Redesigning a three-helix minibinder against a GntR-type helix-turn-helix domain

The target is an HTH gntR-type domain-containing protein from Streptomycetaceae, and the binder is a minibinder of 63 residues.

Target sequence: MTPIADETRTVYEKIAVDLRRQIAAGTLRPGDRLDSVRKIAEQFDASPGTAKQALHLLRSWGLVYADSTRGYFVSSEPVPQDETGPGPELEAVMREIRAVRDEVRGLGERLQRLEELVQGAERPAP

Starting binder sequence: PSEAELADLLDDLRSRADSAASEEEAERLIEELYDAADKVDSKDDLYYQYEIAADDLYDRFFS

In silico complex, binder last:
Amino acid sequence: MTPIADETRTVYEKIAVDLRRQIAAGTLRPGDRLDSVRKIAEQFDASPGTAKQALHLLRSWGLVYADSTRGYFVSSEPVPQDETGPGPELEAVMREIRAVRDEVRGLGERLQRLEELVQGAERPAP
Amino acid sequence: PSEAELADLLDDLRSRADSAASEEEAERLIEELYDAADKVDSKDDLYYQYEIAADDLYDRFFS
């Protein structure tokens, strides 16, 4: 169901992935100052707390850094390795893939339990 | 509204934010901070100082 699929990605994860894409595309360049938390929240129709969580996730990926008086900046450290090595964006995608795989596995386990209950609850034997 | 006046206002709002004791007071101060930020050039560090002050106050009461 579509709402369940949306809930497997939190809103702040969606925001962080979008901003990471902008950094990877060069729309946001190393050293650039990001919009304020308020403007980011407005852009994505989310709360300021949600936008801040997205920035925390970007910081954990090494893509941005925080300055206590000037806001958040795109990290000047290159996306990692030489030219083509796995970067923060690839690691974030892989982490996201692993999270989805874990959720699918959990759903499969729940489905199996439900199938067992249905077998026991059906009228298999009079 | 000069930059000096906006800098003075920021100092006043920061002091009031430090003293804020309720969500209602915090909400009013956050709105004042954002309203003042909109009067500052967004390339100016003062703009971001307003925005950060509002964000920090928000975190204290609404995280």

GntR-type proteins are bacterial transcription regulators that bind DNA through a winged helix-turn-helix domain. The site studied here is rich in positive charge. Arg33 lies in a loop with Leu34, Asp35 and Ser36; Val37, Arg38 and Lys39 follow in a helix; Pro48, Gly49 and Lys52 come from helical segments; and Asp67 to Gly71, including Arg70, form a strand and loop. The starting binder met this surface mostly with acids and tyrosines. On its second helix, Tyr34 packed against the target's Arg38 and Asp38 formed a salt bridge with it. On its third helix, Asp45 paired with Arg33 and Arg70, Glu51 with Arg38, and Asp55, Asp56 and Asp59 with Lys52. Tyr47, Tyr48, Ile52 and Tyr58 filled the spaces between.

Nothing was measured in a laboratory: the structures are computed, and each effect was called from a structure prediction model's own scoring of the interface. Each round started from the incumbent, the best design so far, and a swap was kept only if the prediction improved.

Round one paired E51Q with Y58Q, both on the third helix. The two swaps were predicted to leave the binder's hold on the target looser than the incumbent's, and they were dropped. Glu51 had bridged to the target's Arg38 and hydrogen-bonded to Ser36, while Tyr58 had packed on Pro48. Neither glutamine could be placed reliably. Glutamine has no charge to offer Arg38 and no ring to lay on Pro48, so either loss may have contributed.

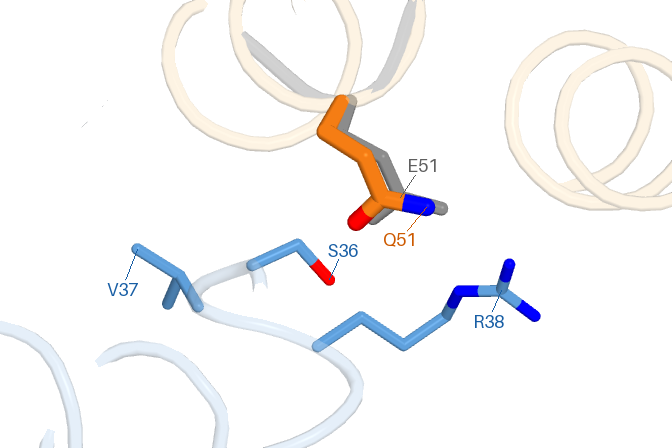
Close-up of E51Q laid onto the earlier design's pose, with the old side chain in gray, the new one in orange, and the target's Ser36, Val37 and Arg38 in blue. In every panel, a dashed line is a polar contact in that particular model; the discussion ignores those that don't recur across predictions.

Round two combined E51K and D55N. In comparison to the incumbent, this binder showed a predicted loss of affinity for the target, and the incumbent stayed. Asp55, one turn along from Glu51, had formed a salt bridge with Lys52 and touched Val37. The model gave no trustworthy position for either new side chain. A lysine at 51 would probably repel Arg38, and asparagine gives up the charge that faced Lys52; the pair cannot be separated.

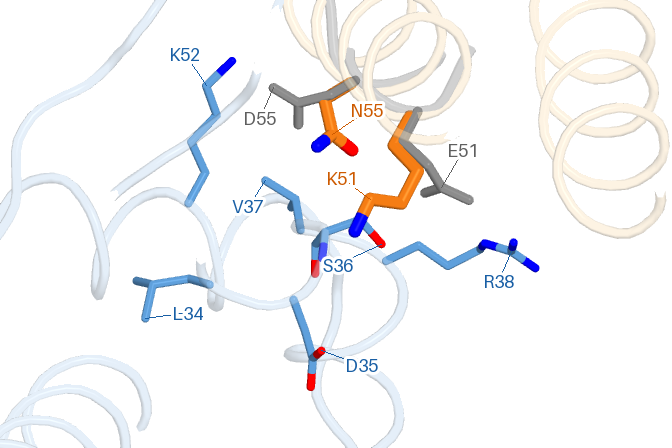
Close-up of E51K and D55N laid onto the earlier design's pose, with the target's Ser36, Val37, Arg38 and Lys52 among the residues drawn.

Round three made one swap on the second helix, A37M. Under it, predicted affinity for the target went down, and the swap was not kept. Ala37 had only grazed the target's Arg38. Methionine is much longer, and the model could not settle it; a likely reading is that there is little room for the extra bulk.

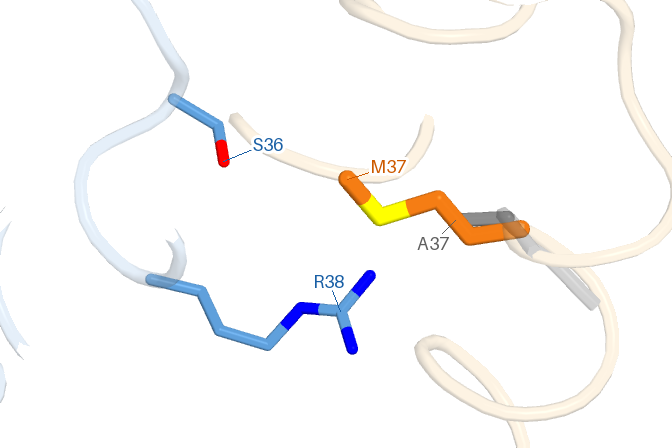
Close-up of A37M laid onto the earlier design's pose, near the target's Ser36 and Arg38.

Round four tried Y34F, also on the second helix. The binder's hold on the target was predicted to be looser than the incumbent's, so Tyr34 remained. It had packed on Arg38. Phenylalanine keeps the ring but loses the hydroxyl, and its placement was uncertain. Less polarity beside a charged arginine may be the cost.

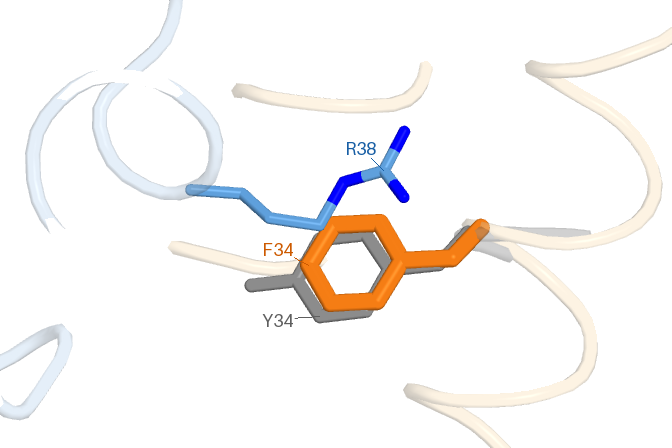
Close-up of Y34F laid onto the earlier design's pose, with the target's Arg38.

Round five brought together Y34Q and I52H. The model computed a loss of affinity for the target relative to the incumbent, which was retained. Here Arg38 lost its aromatic partner at 34, and Ile52, which had packed on Thr69 and Arg70 from the third helix, gave way to a more polar ring. Neither replacement had a dependable position. Losing greasy contact at 52 is one plausible cause, but the blame cannot be divided.

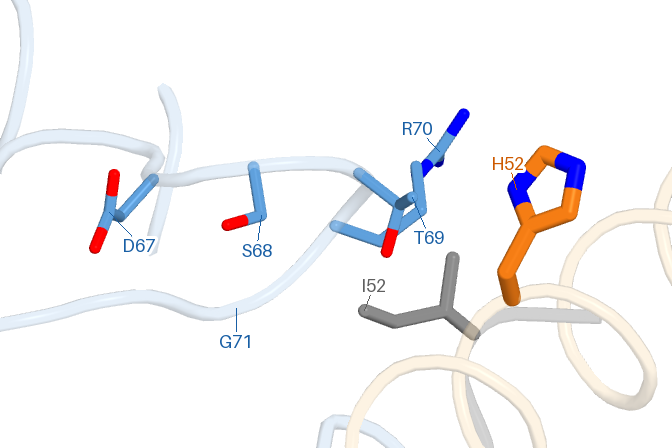
Close-up of I52H, with the target's Asp67, Ser68, Thr69, Arg70 and Gly71.

Round six joined Y48K to E51D. Predicted affinity for the target went down, and neither swap was carried forward. Tyr48 had packed between the target's Arg33 and Arg70, its side chain hydrogen-bonding to the backbone of Leu34. Lysine would bring positive charge to two arginines, a probable clash of like charges. Aspartate keeps the acid at 51 on a shorter side chain, but neither newcomer was confidently placed.

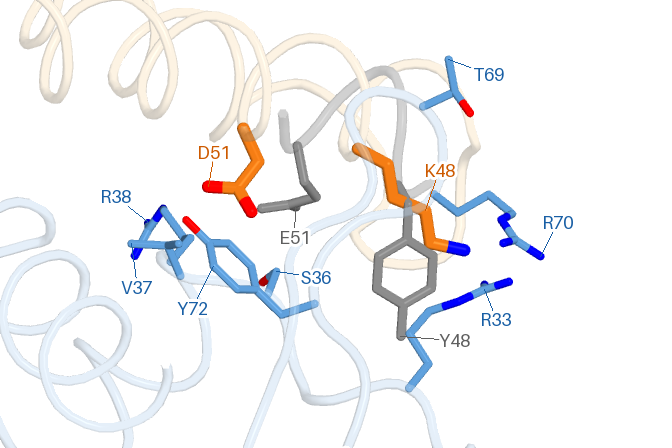
Close-up of Y48K and E51D, with the target's Arg33, Ser36, Arg38 and Arg70 among the residues drawn.

Round seven tested E51L with I52K. Against the incumbent, the pair was predicted to loosen the binder's grip on the target, and it was rejected. It put a greasy side chain where an acid had met Arg38 and Ser36, and a positive one where isoleucine had packed beside Arg70. Both changes run against the local chemistry, which probably explains the result, though the new side chains had no reliable pose.

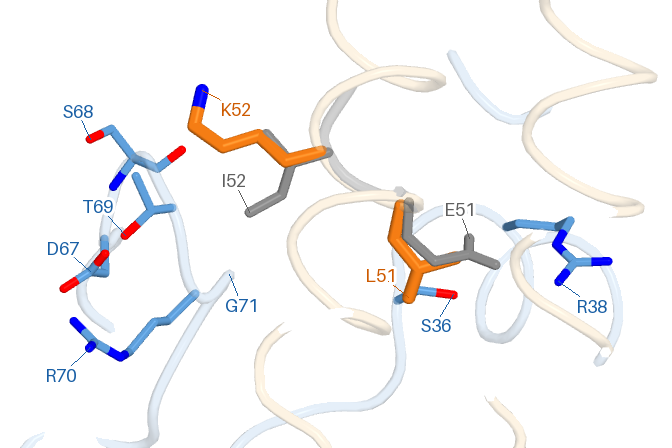
Close-up of E51L and I52K laid onto the earlier design's pose, with the target's Ser36, Arg38, Thr69 and Arg70 among the residues drawn.

Round eight set Y48F beside E51L. In comparison to the incumbent, the double variant showed a modelled loss of affinity for the target, and the incumbent stood. Phenylalanine at 48 gives up the hydrogen bond to Leu34's backbone, while leucine at 51 cannot pair with Arg38. The model was unsure of both side chains, and this round alone does not say which swap did the harm.

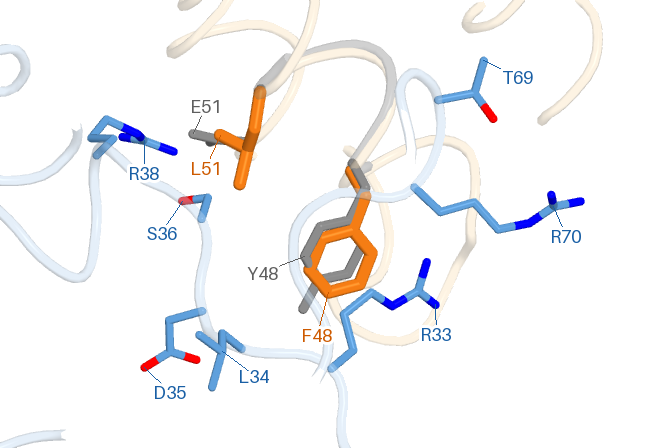
Close-up of Y48F and E51L laid onto the earlier design's pose, with the target's Arg33, Leu34, Arg38 and Arg70 among the residues drawn.

Round nine changed E3D on the first helix and K43D in the loop before the third. Affinity for the target was predicted to go down, and both swaps were discarded. Glu3 had no lasting contact with the target, and Lys43 came only marginally near Arg33. An acid near Arg33 might have been expected to help, so the contacts do not explain this result.

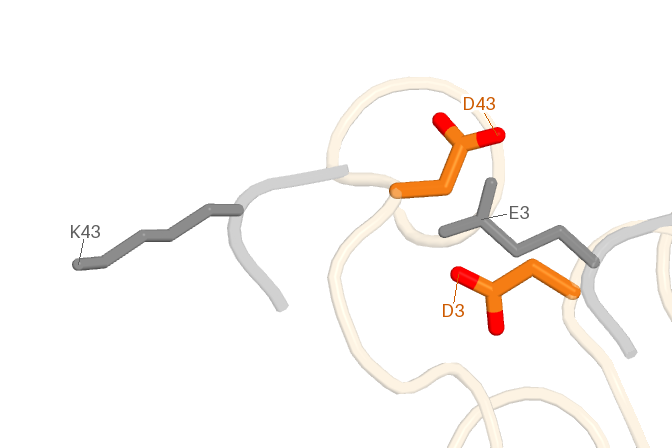
Close-up of K43D and E3D laid onto the earlier design's pose, with no target residue close enough to be drawn.

Round ten combined E5D, on the first helix, with Y48F. The hold on the target was predicted to be tighter than the incumbent's, so this binder became the new incumbent, carrying both swaps. Residue 5 made no steady contact before or after. Phe48 lost the hydrogen bond to Leu34 but still packed on Arg33 and Arg70, and now also on Asp35 and Ser36. That broader ring contact may offset the lost bond, although Y48F was never tried without a partner.

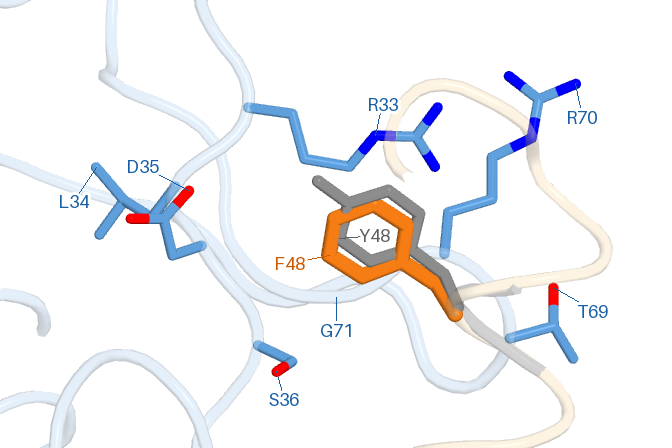
Close-up of Y48F, with the target's Arg33, Asp35, Ser36 and Arg70 among the residues drawn.

Round eleven returned to the second helix with A37L. Relative to the new incumbent, the model showed a large loss of affinity for the target, and Ala37 was kept. As with methionine, a bulkier greasy side chain replaced one that had merely skimmed Arg38, and its position was unreliable. Size is again the likeliest problem.

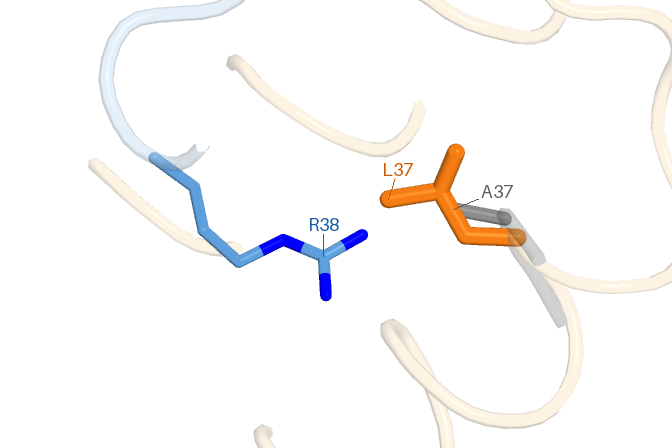
Close-up of A37L laid onto the earlier design's pose, with the target's Arg38.

Round twelve tried Y34H. Under this swap, predicted affinity for the target went up, and His34 joined the incumbent. It packed on Arg38 just as Tyr34 had. Histidine is smaller than tyrosine but is still both aromatic and polar, a combination that phenylalanine and glutamine each lack, and this may be why it suits the spot. Those two were tried in an earlier background, glutamine only with a partner.

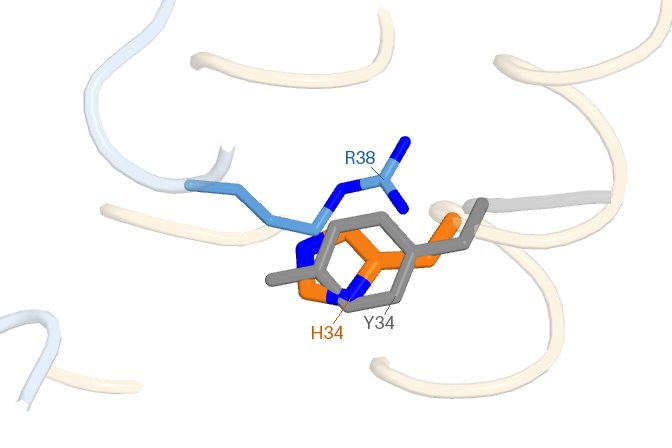
Close-up of Y34H, with the target's Arg38.

Round thirteen made the single swap D59Q, near the end of the third helix. It was predicted to leave the hold on the target far looser than the incumbent's, and it was refused. Asp59 had packed on Lys52 and formed a salt bridge with it. Glutamine is polar but uncharged, so that bridge was no longer possible, a reasonable explanation in this background. The new side chain was not confidently posed.

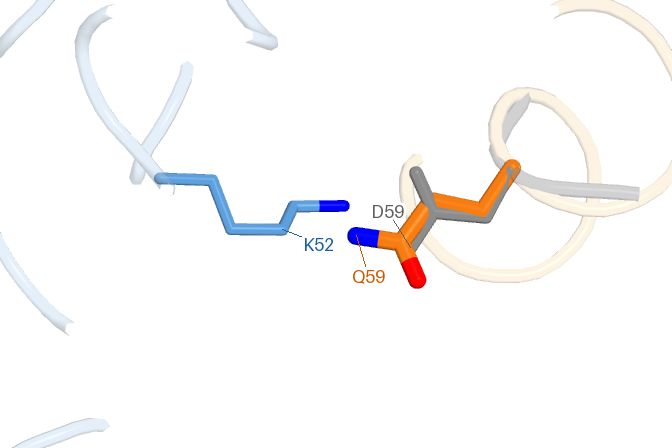
Close-up of D59Q laid onto the earlier design's pose, with the target's Lys52.

Round fourteen repeated D59Q with D44T added. In comparison to the incumbent, the pair showed a large predicted loss of affinity for the target, and nothing was carried over. Asp44, in the loop leading into the third helix, had only a slight contact with Arg33. D59Q had already fared as badly alone, so the threonine at least brought no visible rescue.

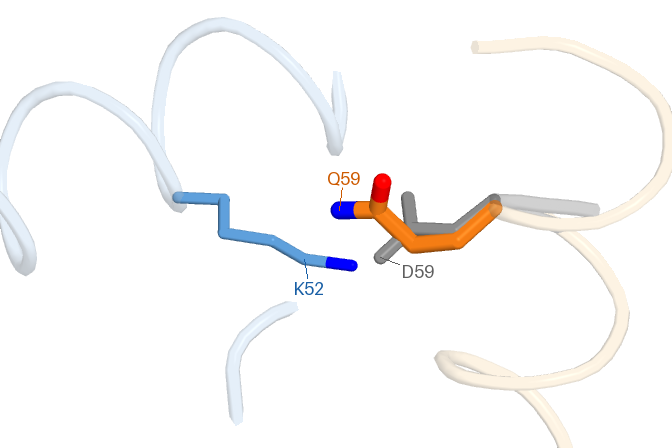
Close-up of D59Q, from the variant that also carries D44T, laid onto the earlier design's pose with the target's Lys52.

Round fifteen tested E51Q by itself. Predicted affinity for the target went down sharply, and Glu51 stayed. This isolates the swap from round one. Glutamine is close to glutamate in size but lacks its charge, so the lost salt bridge with Arg38 is the most likely reason. The model could not fix the glutamine's position.

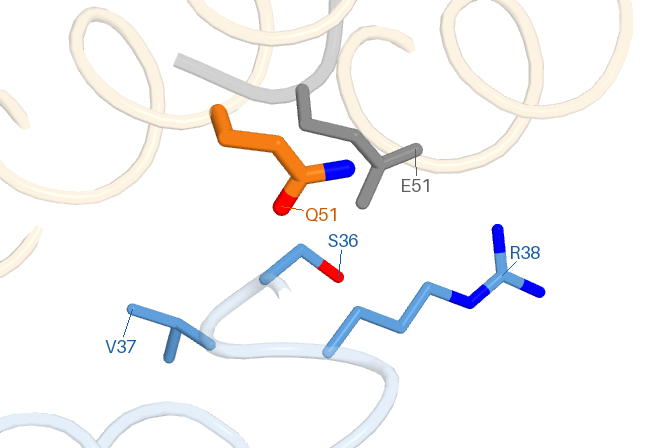
Close-up of E51Q, with the target's Ser36, Val37 and Arg38.

Round sixteen put D59Q together with E31R, on the second helix. The hold on the target was predicted to be tighter than the incumbent's, and both swaps were adopted. Gln59 made only faint contact with Pro48, Gly49 and Lys52, and residue 31 had no steady contact before or after. Since D59Q alone had done badly against this same incumbent, the gain depended on Arg31 being present, but the contacts do not show how, and E31R was not tried alone.

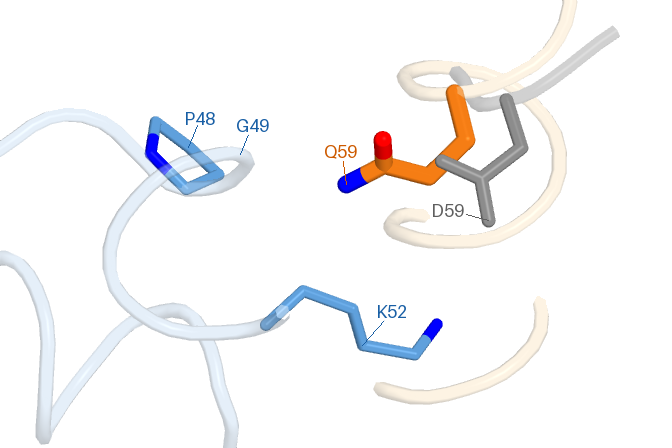
Close-up of D59Q, with the target's Pro48, Gly49 and Lys52.

Round seventeen paired K39R, on the second helix, with D44T. Against the incumbent, the model showed a large loss of affinity for the target, and the swaps were set aside. Lys39 had made no steady contact, and Asp44 had only brushed Arg33. Giving up a negative charge near that arginine may have hurt, but such weak contacts hardly account for so large a drop.

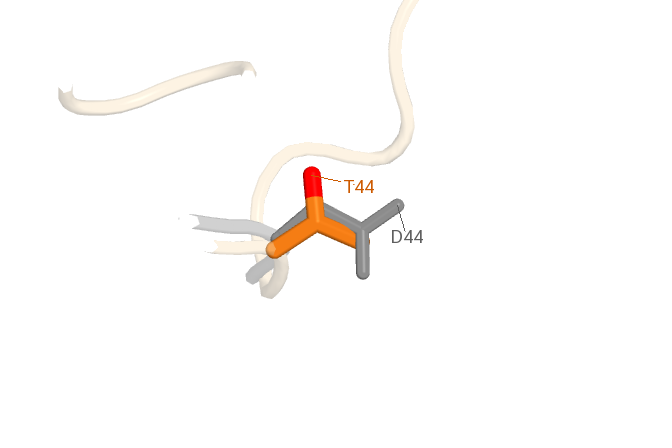
Close-up of D44T laid onto the earlier design's pose, with no target residue close enough to be drawn.

The overall best was therefore the binder from round sixteen, carrying E5D, E31R, Y34H, Y48F and D59Q. It was predicted to bind far better than the starting design, with a confidently modelled interface.

Best binder sequence: PSEADLADLLDDLRSRADSAASEEEAERLIRELHDAADKVDSKDDLYFQYEIAADDLYQRFFS

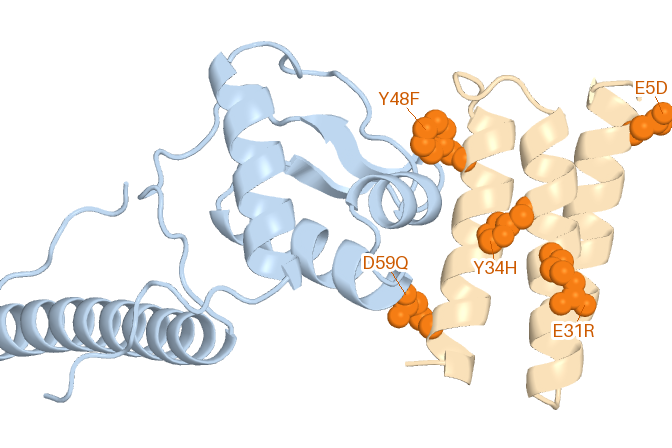
The whole complex, with the target in pale blue, the binder in pale orange, and the side chains that differ from the start as orange spheres.

What this target appears to want is an acidic binder with a few well-placed rings. The predictions most clearly favor glutamate at 51, facing Arg38 and Ser36: every replacement lost, and glutamine lost even alone. Asp38 and Asp45, never altered, supply salt bridges to Arg38 and to Arg33 and Arg70. Asp55 pairs with Lys52, though its only replacement was tested alongside a change at 51. At 48 the predictions favor an aromatic side chain over lysine, with phenylalanine serving well in the best design. At 34 they favor a ring with some polarity, histidine above all, against Arg38. Ile52 beside Thr69 and Arg70, and Tyr58 on Pro48, look worth keeping, but their swaps were tried only in losing pairs. Position 37 should stay small. Position 59 is less settled, since losing its acid was harmful alone yet acceptable with Arg31. Above all, the predictions advise against placing positive or greasy side chains where an acid meets the target's arginines.